Designing a Helical Minibinder Against RsfS

This site posed the problem of covering an oily surface without stranding the polar groups scattered through it. The target was the ribosomal silencing factor RsfS from Alphaproteobacteria, or possibly one domain of it. Its aromatic and aliphatic side chains lay among acidic residues and loop backbone, which give up favorable bonds to water when buried. All structures and binding outcomes described here came from computation, and none from experiment.

Target sequence: MLNAQATEAASDVRPADHSDAGATANEIDPALVLETVQTVLDDNKAEDIVSFDLRNRTSVSDHMVICSGRSTTHVGALAEYMRQDLKKIGADIVAITGTGQGDWICVDANSVVVHIFRPEVRAYYQLEKMWDPKFDVNANANAA

Starting binder, 76 residues: MEEEKELKRFEKFIKFLKKIMKEFPDKIIIILLIMLKNRLKFWLKNGVSDKEIKEKVEEYIKYLENVIKKLKKRMQ

The predicted pose of the binder on its target:
Amino acid sequence: MLNAQATEAASDVRPADHSDAGATANEIDPALVLETVQTVLDDNKAEDIVSFDLRNRTSVSDHMVICSGRSTTHVGALAEYMRQDLKKIGADIVAITGTGQGDWICVDANSVVVHIFRPEVRAYYQLEKMWDPKFDVNANANAA
Amino acid sequence: MEEEKELKRFEKFIKFLKKIMKEFPDKIIIILLIMLKNRLKFWLKNGVSDKEIKEKVEEYIKYLENVIKKLKKRMQ
Repeated sequence: MLNAQATEAASDVRPADHSDAGATANEIDPALVLETVQTVLDDNKAEDIVSFDLRNRTSVSDHMVICSGRSTTHVGALAEYMRQDLKKIGADIVAITGTGQGDWICVDANSVVVHIFRPEVRAYYQLEKMWDPKFDVNANANAA
Repeated sequence: MEEEKELKRFEKFIKFLKKIMKEFPDKIIIILLIMLKNRLKFWLKNGVSDKEIKEKVEEYIKYLENVIKKLKKRMQ
């Protein structure tokens, strides 16, 4: 179940009058979100885990994590374990989306976006290439 | 102003996706566009107060929905 949508639809009777600081979602430290994601993936035997730091790229998240699961069941389990642990730390889950076939799931935790693939689907699509320096609009600007 | 800065962040990312679309299979682009659409919907529900920005976000959501639909049809 996509938990981010449920938290907003189901139950938030909020006190009146608090400021609408909700211009941003939960302000969980992105480093803690990333650590939580990486721990879940490692503990549950996700394969070939890679992380991209996107803070100096054109992106809507601070980090992207890409990994593989051994089966469609494993891909789904990784996404579910991640959902549970992100909720435990109070992180927003904007959405969990996928193809419906369990060969690719995206978990969007706002500051960190996680893509979980079957290995052959990952190899075919090569999502990692979107962060290749040749696509970096800032590649020639160099941090000096 | 902070809402306008956030809108520009989304606009830059949309332009980036358009730039790289031909380098990737449609299925990748569809997933990224769905992610972005869900992000805009999340923001719209939870924080946008400026009327003009709200209208622009709604326009981007519709735009993304049309692009997704077009790409899904092309994959069939």

The binder met the target with its first two helices and the loop between them. The first helix lay along target residues T58 to V60 and over M130, W131 and F135. The second ran from the target's Y125 and W104 across its strands to D108 and N110. Each trial made substitutions in the template, meaning the best binder so far, and was compared with it.

In trial 1, L32V was predicted to loosen the binder's hold on the target. Valine on the second helix still touched the target's M130, as leucine had, but the pose shifted and binder R39 lost its hydrogen bond to target S61. The shorter side chain may have kept its contact only by letting the helix move.

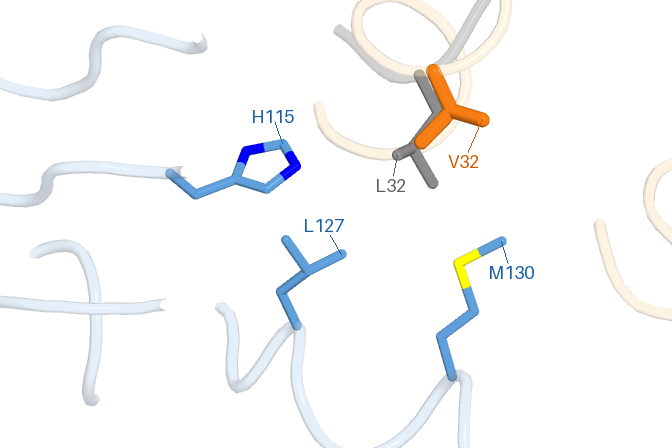
L32V near target H115, L127 and M130, with the old side chain gray, the new one orange and target residues blue. Each close-up shows one of several predicted models, with close polar atoms joined by dashes; the text follows the consensus of the predictions, so the two can differ.

Trial 2 combined F13I, F24T, I34Q and N38I, and the variant was predicted to bind far worse than the template. No reliable complex emerged. Binder F13 had covered target S59, V60 and M130, and F24 had rested on K129 and M130, while I34 grazed target T97 and N38 touched A95. Losing both rings around the same methionine was a plausible cause, though no substitution was tested alone.

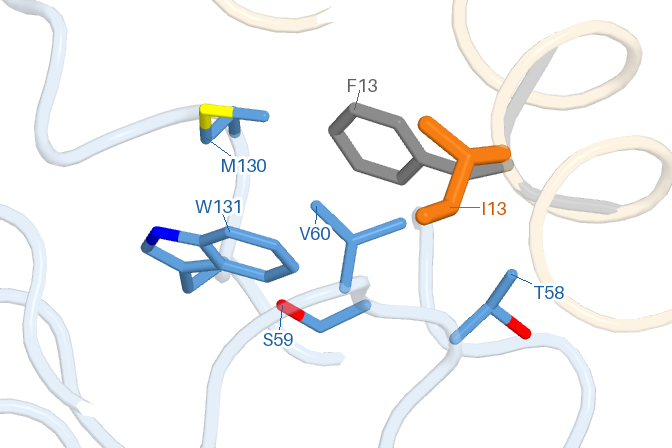
F13I overlaid on the template's pose, with target T58, S59, V60, M130 and W131.

Trial 3 made I31M, R39H, W43F and N46K, and modelled binding was severely impaired. Binder R39 had formed a salt bridge with target D108 and hydrogen bonds to S61, N110 and the backbone of V60 and N110. The variant took a different pose, with H39 beside target M130 and F135, and residue 31 moved from target W104 to V60 and V113. Positions 43 and 46 contributed little contact in either pose. Histidine, shorter and mostly neutral, probably could not maintain arginine's network.

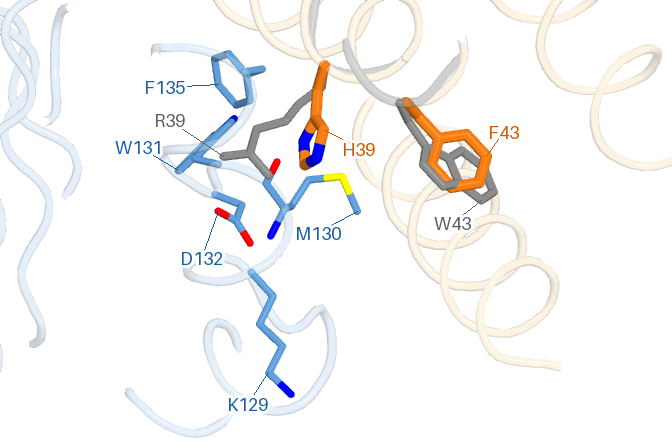
R39H and W43F, with the old binder overlaid on the new pose near target K129, M130, W131 and F135.

Trial 4 indicated that F10M would probably leave binding about the same. Methionine on the first helix lay against target V60 just as phenylalanine had, so a flexible nonpolar chain seemed sufficient. Binder M35 gained contact with target C106, and R39 again lost its bond to target S61, suggesting that this bond was dispensable. The template was kept.

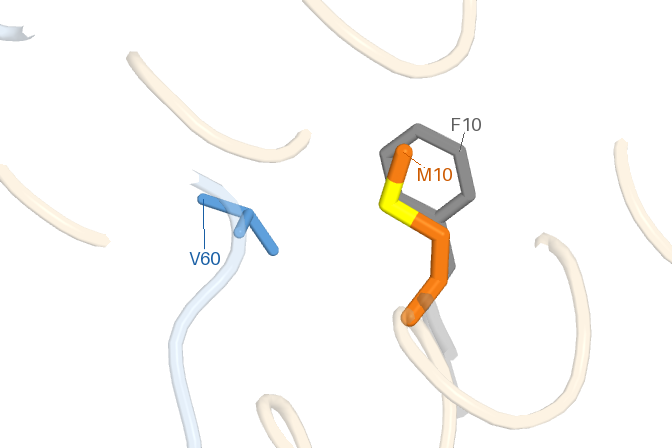
F10M beside target V60.

With F16L, F24L, R39H and K45R in trial 5, the predicted hold loosened drastically. The variant had no dependable pose. It gave up the F16 ring against target T58, W131 and F135, the F24 ring against K129 and M130, and the arginine paired with target D108. Binder K45 had made no steady contact. Any of the interface changes could have been responsible.

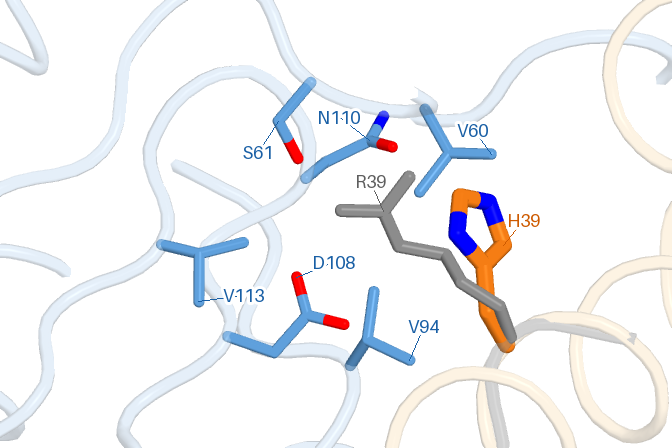
R39H overlaid on the template's pose, with target V60, S61, D108 and N110.

In trial 6, the variant carrying F10A, F16M, L32E and R39N was computed to bind far worse than the template. It settled elsewhere: A10 lost target V60, M16 moved to target W104 and Y125, and E32 hydrogen-bonded to target W131. Binder N39 bonded to the backbone of target M130, away from D108. These new bonds belonged to a poorer arrangement, a reminder that forming a hydrogen bond need not bring a net gain.

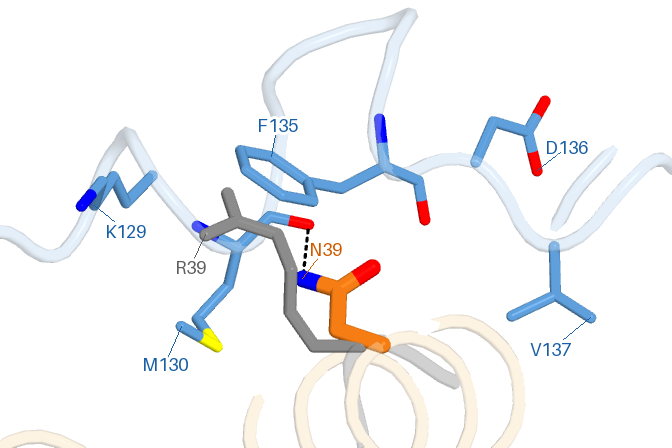
R39N, with the old binder overlaid on the new pose near target K129, M130 and F135.

Trial 7 made I28V, and predicted binding was greatly improved. Near the start of the second helix, isoleucine had touched target W104, Y125 and L127. Valine, smaller by one carbon, kept the aromatic contacts, while binder L32 took over L127. The trimmed side chain may have let the helix seat more comfortably. This variant became the template.

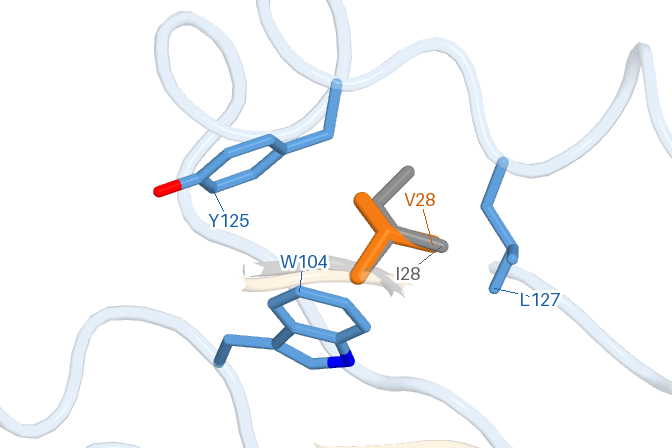
I28V among target W104, Y125 and L127.

Trial 8 indicated that F16I, L17M, N46K and K72R together would probably compromise binding. Isoleucine at 16 kept target T58 but no longer reached W131 or F135. Binder M17 lost a faint contact with target M130, and R72 stayed clear of the interface. Binder K46 gained a salt bridge to target D92 and R39 packed against D108, but R9 lost its salt bridge to target D62 and L36 left V60. The missing aromatic packing was a likely, but unisolated, contributor.

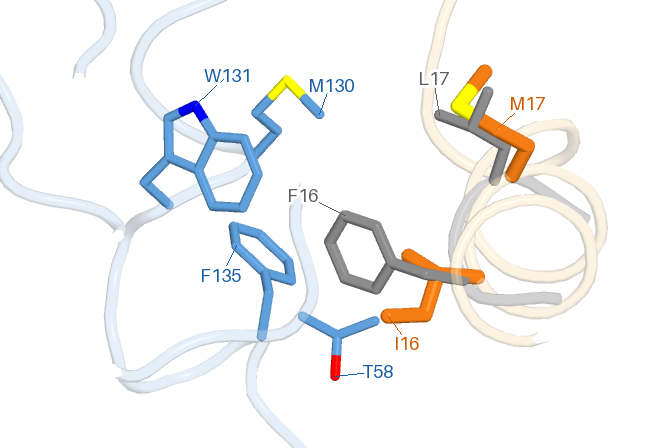
F16I and L17M near target T58, M130, W131 and F135.

With L36Y in trial 9, the modelled hold loosened sharply. Tyrosine on the second helix still touched target V60, binder F16 gained target M130, and R39 lost its bond to target S61. These modest changes did not explain so large a loss. Perhaps the bulky ring and its hydroxyl fitted poorly where several binder side chains already converged.

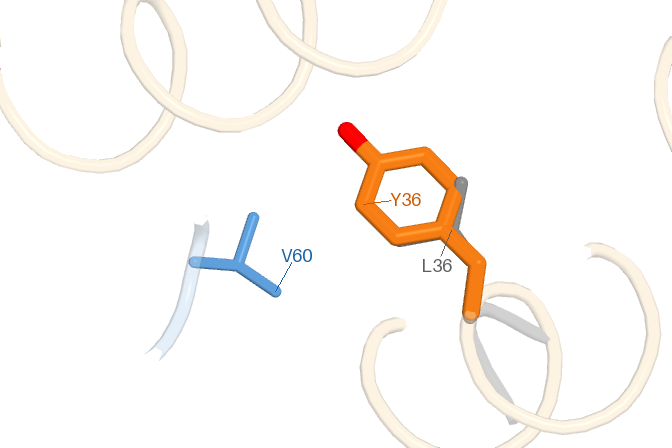
L36Y beside target V60.

In trial 10, the R39Q variant was predicted to bind far worse than the template. No credible pose remained. Glutamine can donate hydrogen bonds, but it is shorter than arginine and has no charge to offer target D108. This lone substitution showed that position 39 mattered, and suggested that polarity was not enough.

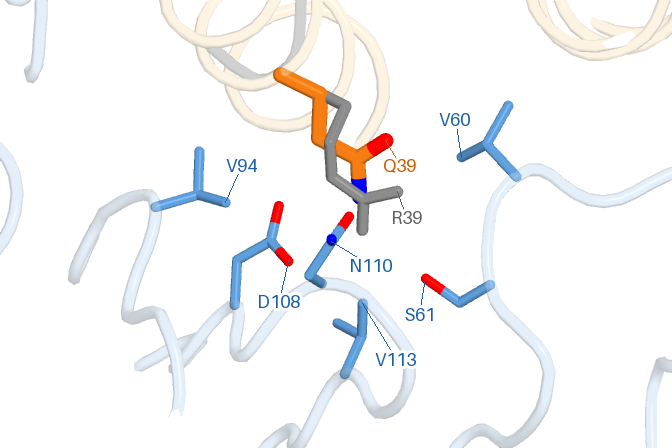
R39Q overlaid on the template's pose, with target V60, S61, D108 and N110.

Trial 11 made K5R, and computed binding was essentially unchanged. Neither side chain, early in the first helix, made steady contact with the target, and the charge was conserved. The template stayed as it was.

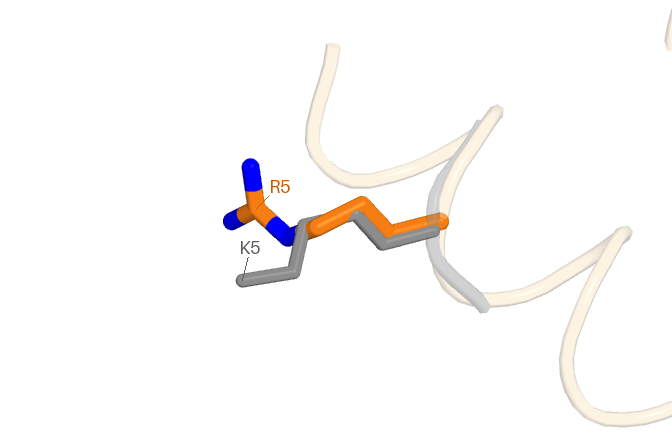
K5R, with no target residue close enough to draw.

Trial 12 indicated that K5R, P25K, M35V and R39K together would probably improve binding. In the loop, K25 kept proline's contact with target Y125 and added Y124. Binder V35 touched target C106, where methionine had touched D108 and V113. Binder K39 gave up several of arginine's hydrogen bonds but kept the salt bridge to target D108, the bond to N110's backbone and the packing on V60. A long, positive side chain thus seemed to be the requirement at 39. K5R had been neutral alone, and credit could not be divided among the others. All four substitutions entered the template.

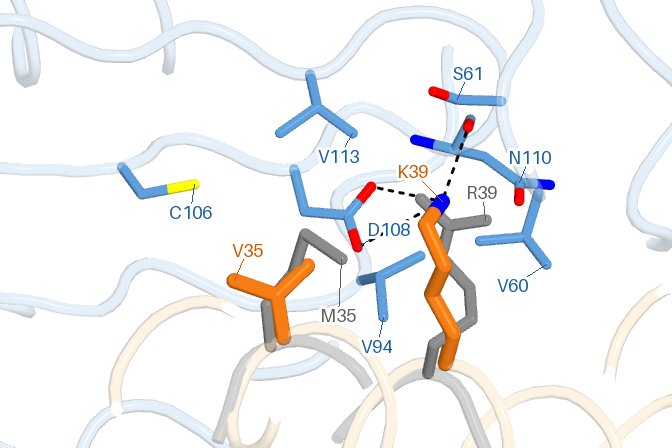
R39K and M35V near target V60, C106, D108, N110 and V113.

With I34T in trial 13, the predicted hold was about the same. Threonine on the second helix touched target T97 as isoleucine had, and binder F13 picked up target T58. Both side chains branch at the beta carbon, and this contact apparently accepted a hydroxyl. The substitution was not carried forward.

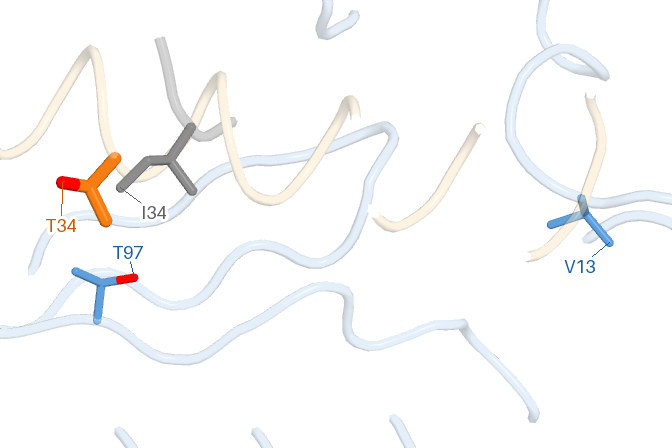
I34T near target V13 and T97.

In trial 14, the K27E variant was computed to bind worse than the template. Glutamate at the start of the second helix still touched target Y125, but binder V35 lost target C106. The charge reversal may have been unfavorable near target D12, although the contacts did not establish that.

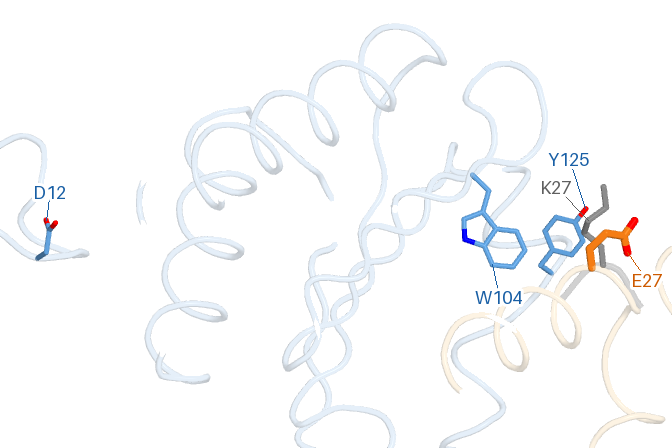
K27E near target D12, W104 and Y125.

Trial 15 made K39H, and predicted binding was severely impaired. No trustworthy complex formed. Histidine probably lacked both the reach and the steady charge with which lysine had engaged target D108 and N110's backbone. That reading fitted every residue tried at 39, including glutamine and asparagine.

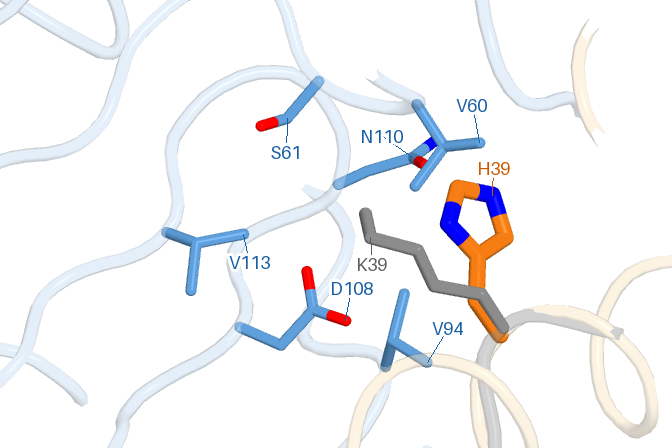
K39H overlaid on the template's pose, with target V60, S61, D108 and N110.

Trial 16 indicated that R9M, K27Q, V28I and N38D together would probably compromise binding badly. The pose could not be determined. Methionine could not replace R9's salt bridge to target D62 or its hydrogen bond to S59's backbone. The other changes removed a positive charge beside target Y125, restored the bulkier isoleucine beside W104 and introduced an acid where N38 had touched target A95. Their separate effects remained unknown.

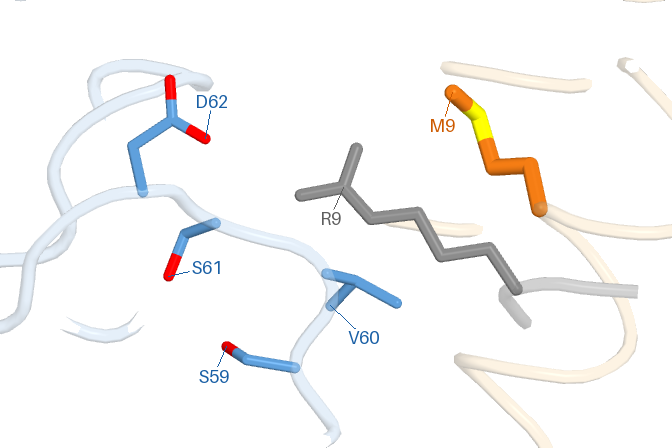
R9M overlaid on the template's pose, with target S59, V60, S61 and D62.

With K19E, F24P, K25H and L36F in trial 17, the modelled hold weakened greatly. Again no convincing pose emerged. Binder K19 had only brushed target V137, but F24 had covered target K129 and M130, and K25 had lain against Y124 and Y125. Proline may have distorted that loop, and phenylalanine at 36 may have crowded target V60, as was suspected for tyrosine.

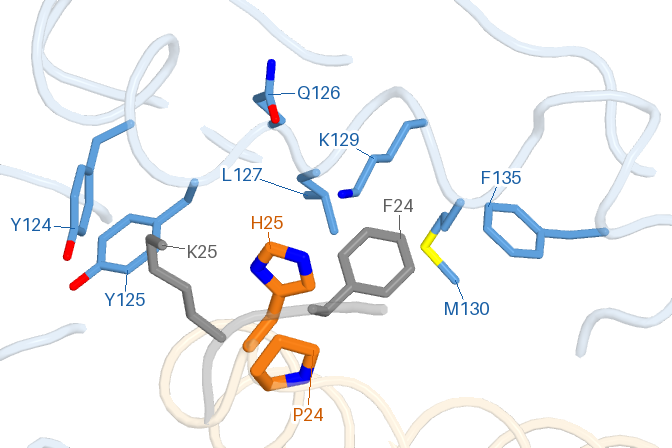
F24P and K25H overlaid on the template's pose, with target Y124, Y125, K129 and M130.

In trial 18, the N46T variant was predicted to bind about as well as the template. Asparagine had grazed target A23 and threonine grazed A25, so this late position on the second helix probably contributed little. The template was retained.

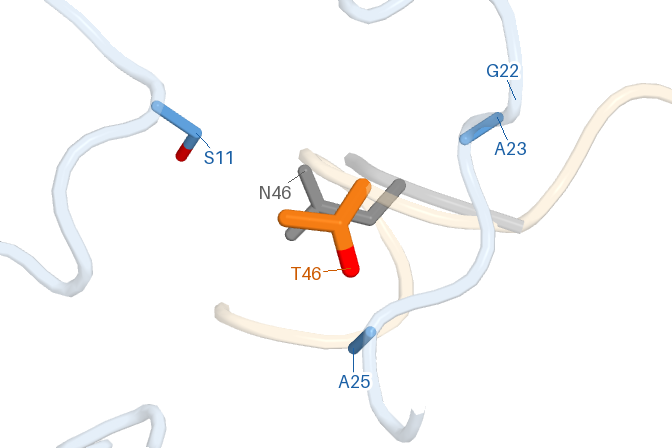
N46T near target S11, G22, A23 and A25.

The best design was therefore the one from trial 12, carrying K5R, P25K, I28V, M35V and R39K. Its modelled interface was confident, and it was predicted to bind far better than the starting binder.

Final binder: MEEERELKRFEKFIKFLKKIMKEFKDKVIIILLIVLKNKLKFWLKNGVSDKEIKEKVEEYIKYLENVIKKLKKRMQ

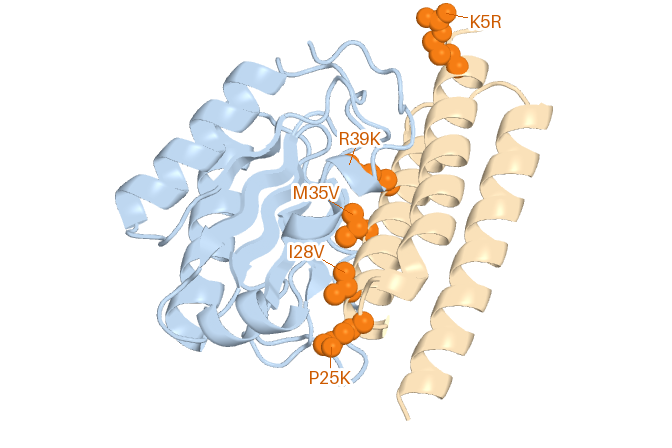
The final complex, with the target pale blue, the binder pale orange and side chains that differ from the start as orange spheres.

For this target, the predictions favored a nonpolar face anchored by positive charge. The clearest preference was for lysine or arginine at binder position 39, facing target D108. They also favored valine over isoleucine at 28 against target W104 and Y125, leucine at 32 over target L127 and M130, leucine at 36 against V60, and lysine over glutamate at 27. Support was weaker, because it came from combined substitutions, for binder K25 and V35, for R9 beside target D62, and for phenylalanines at 13, 16 and 24 around the target's M130, W131 and F135. Binder positions 5, 10, 34 and 46 tolerated the single changes tried. The predictions argued against a shorter, neutral residue at 39, a ring at 36, valine at 32, an acid at 27 and stripping the binder of its interface phenylalanines.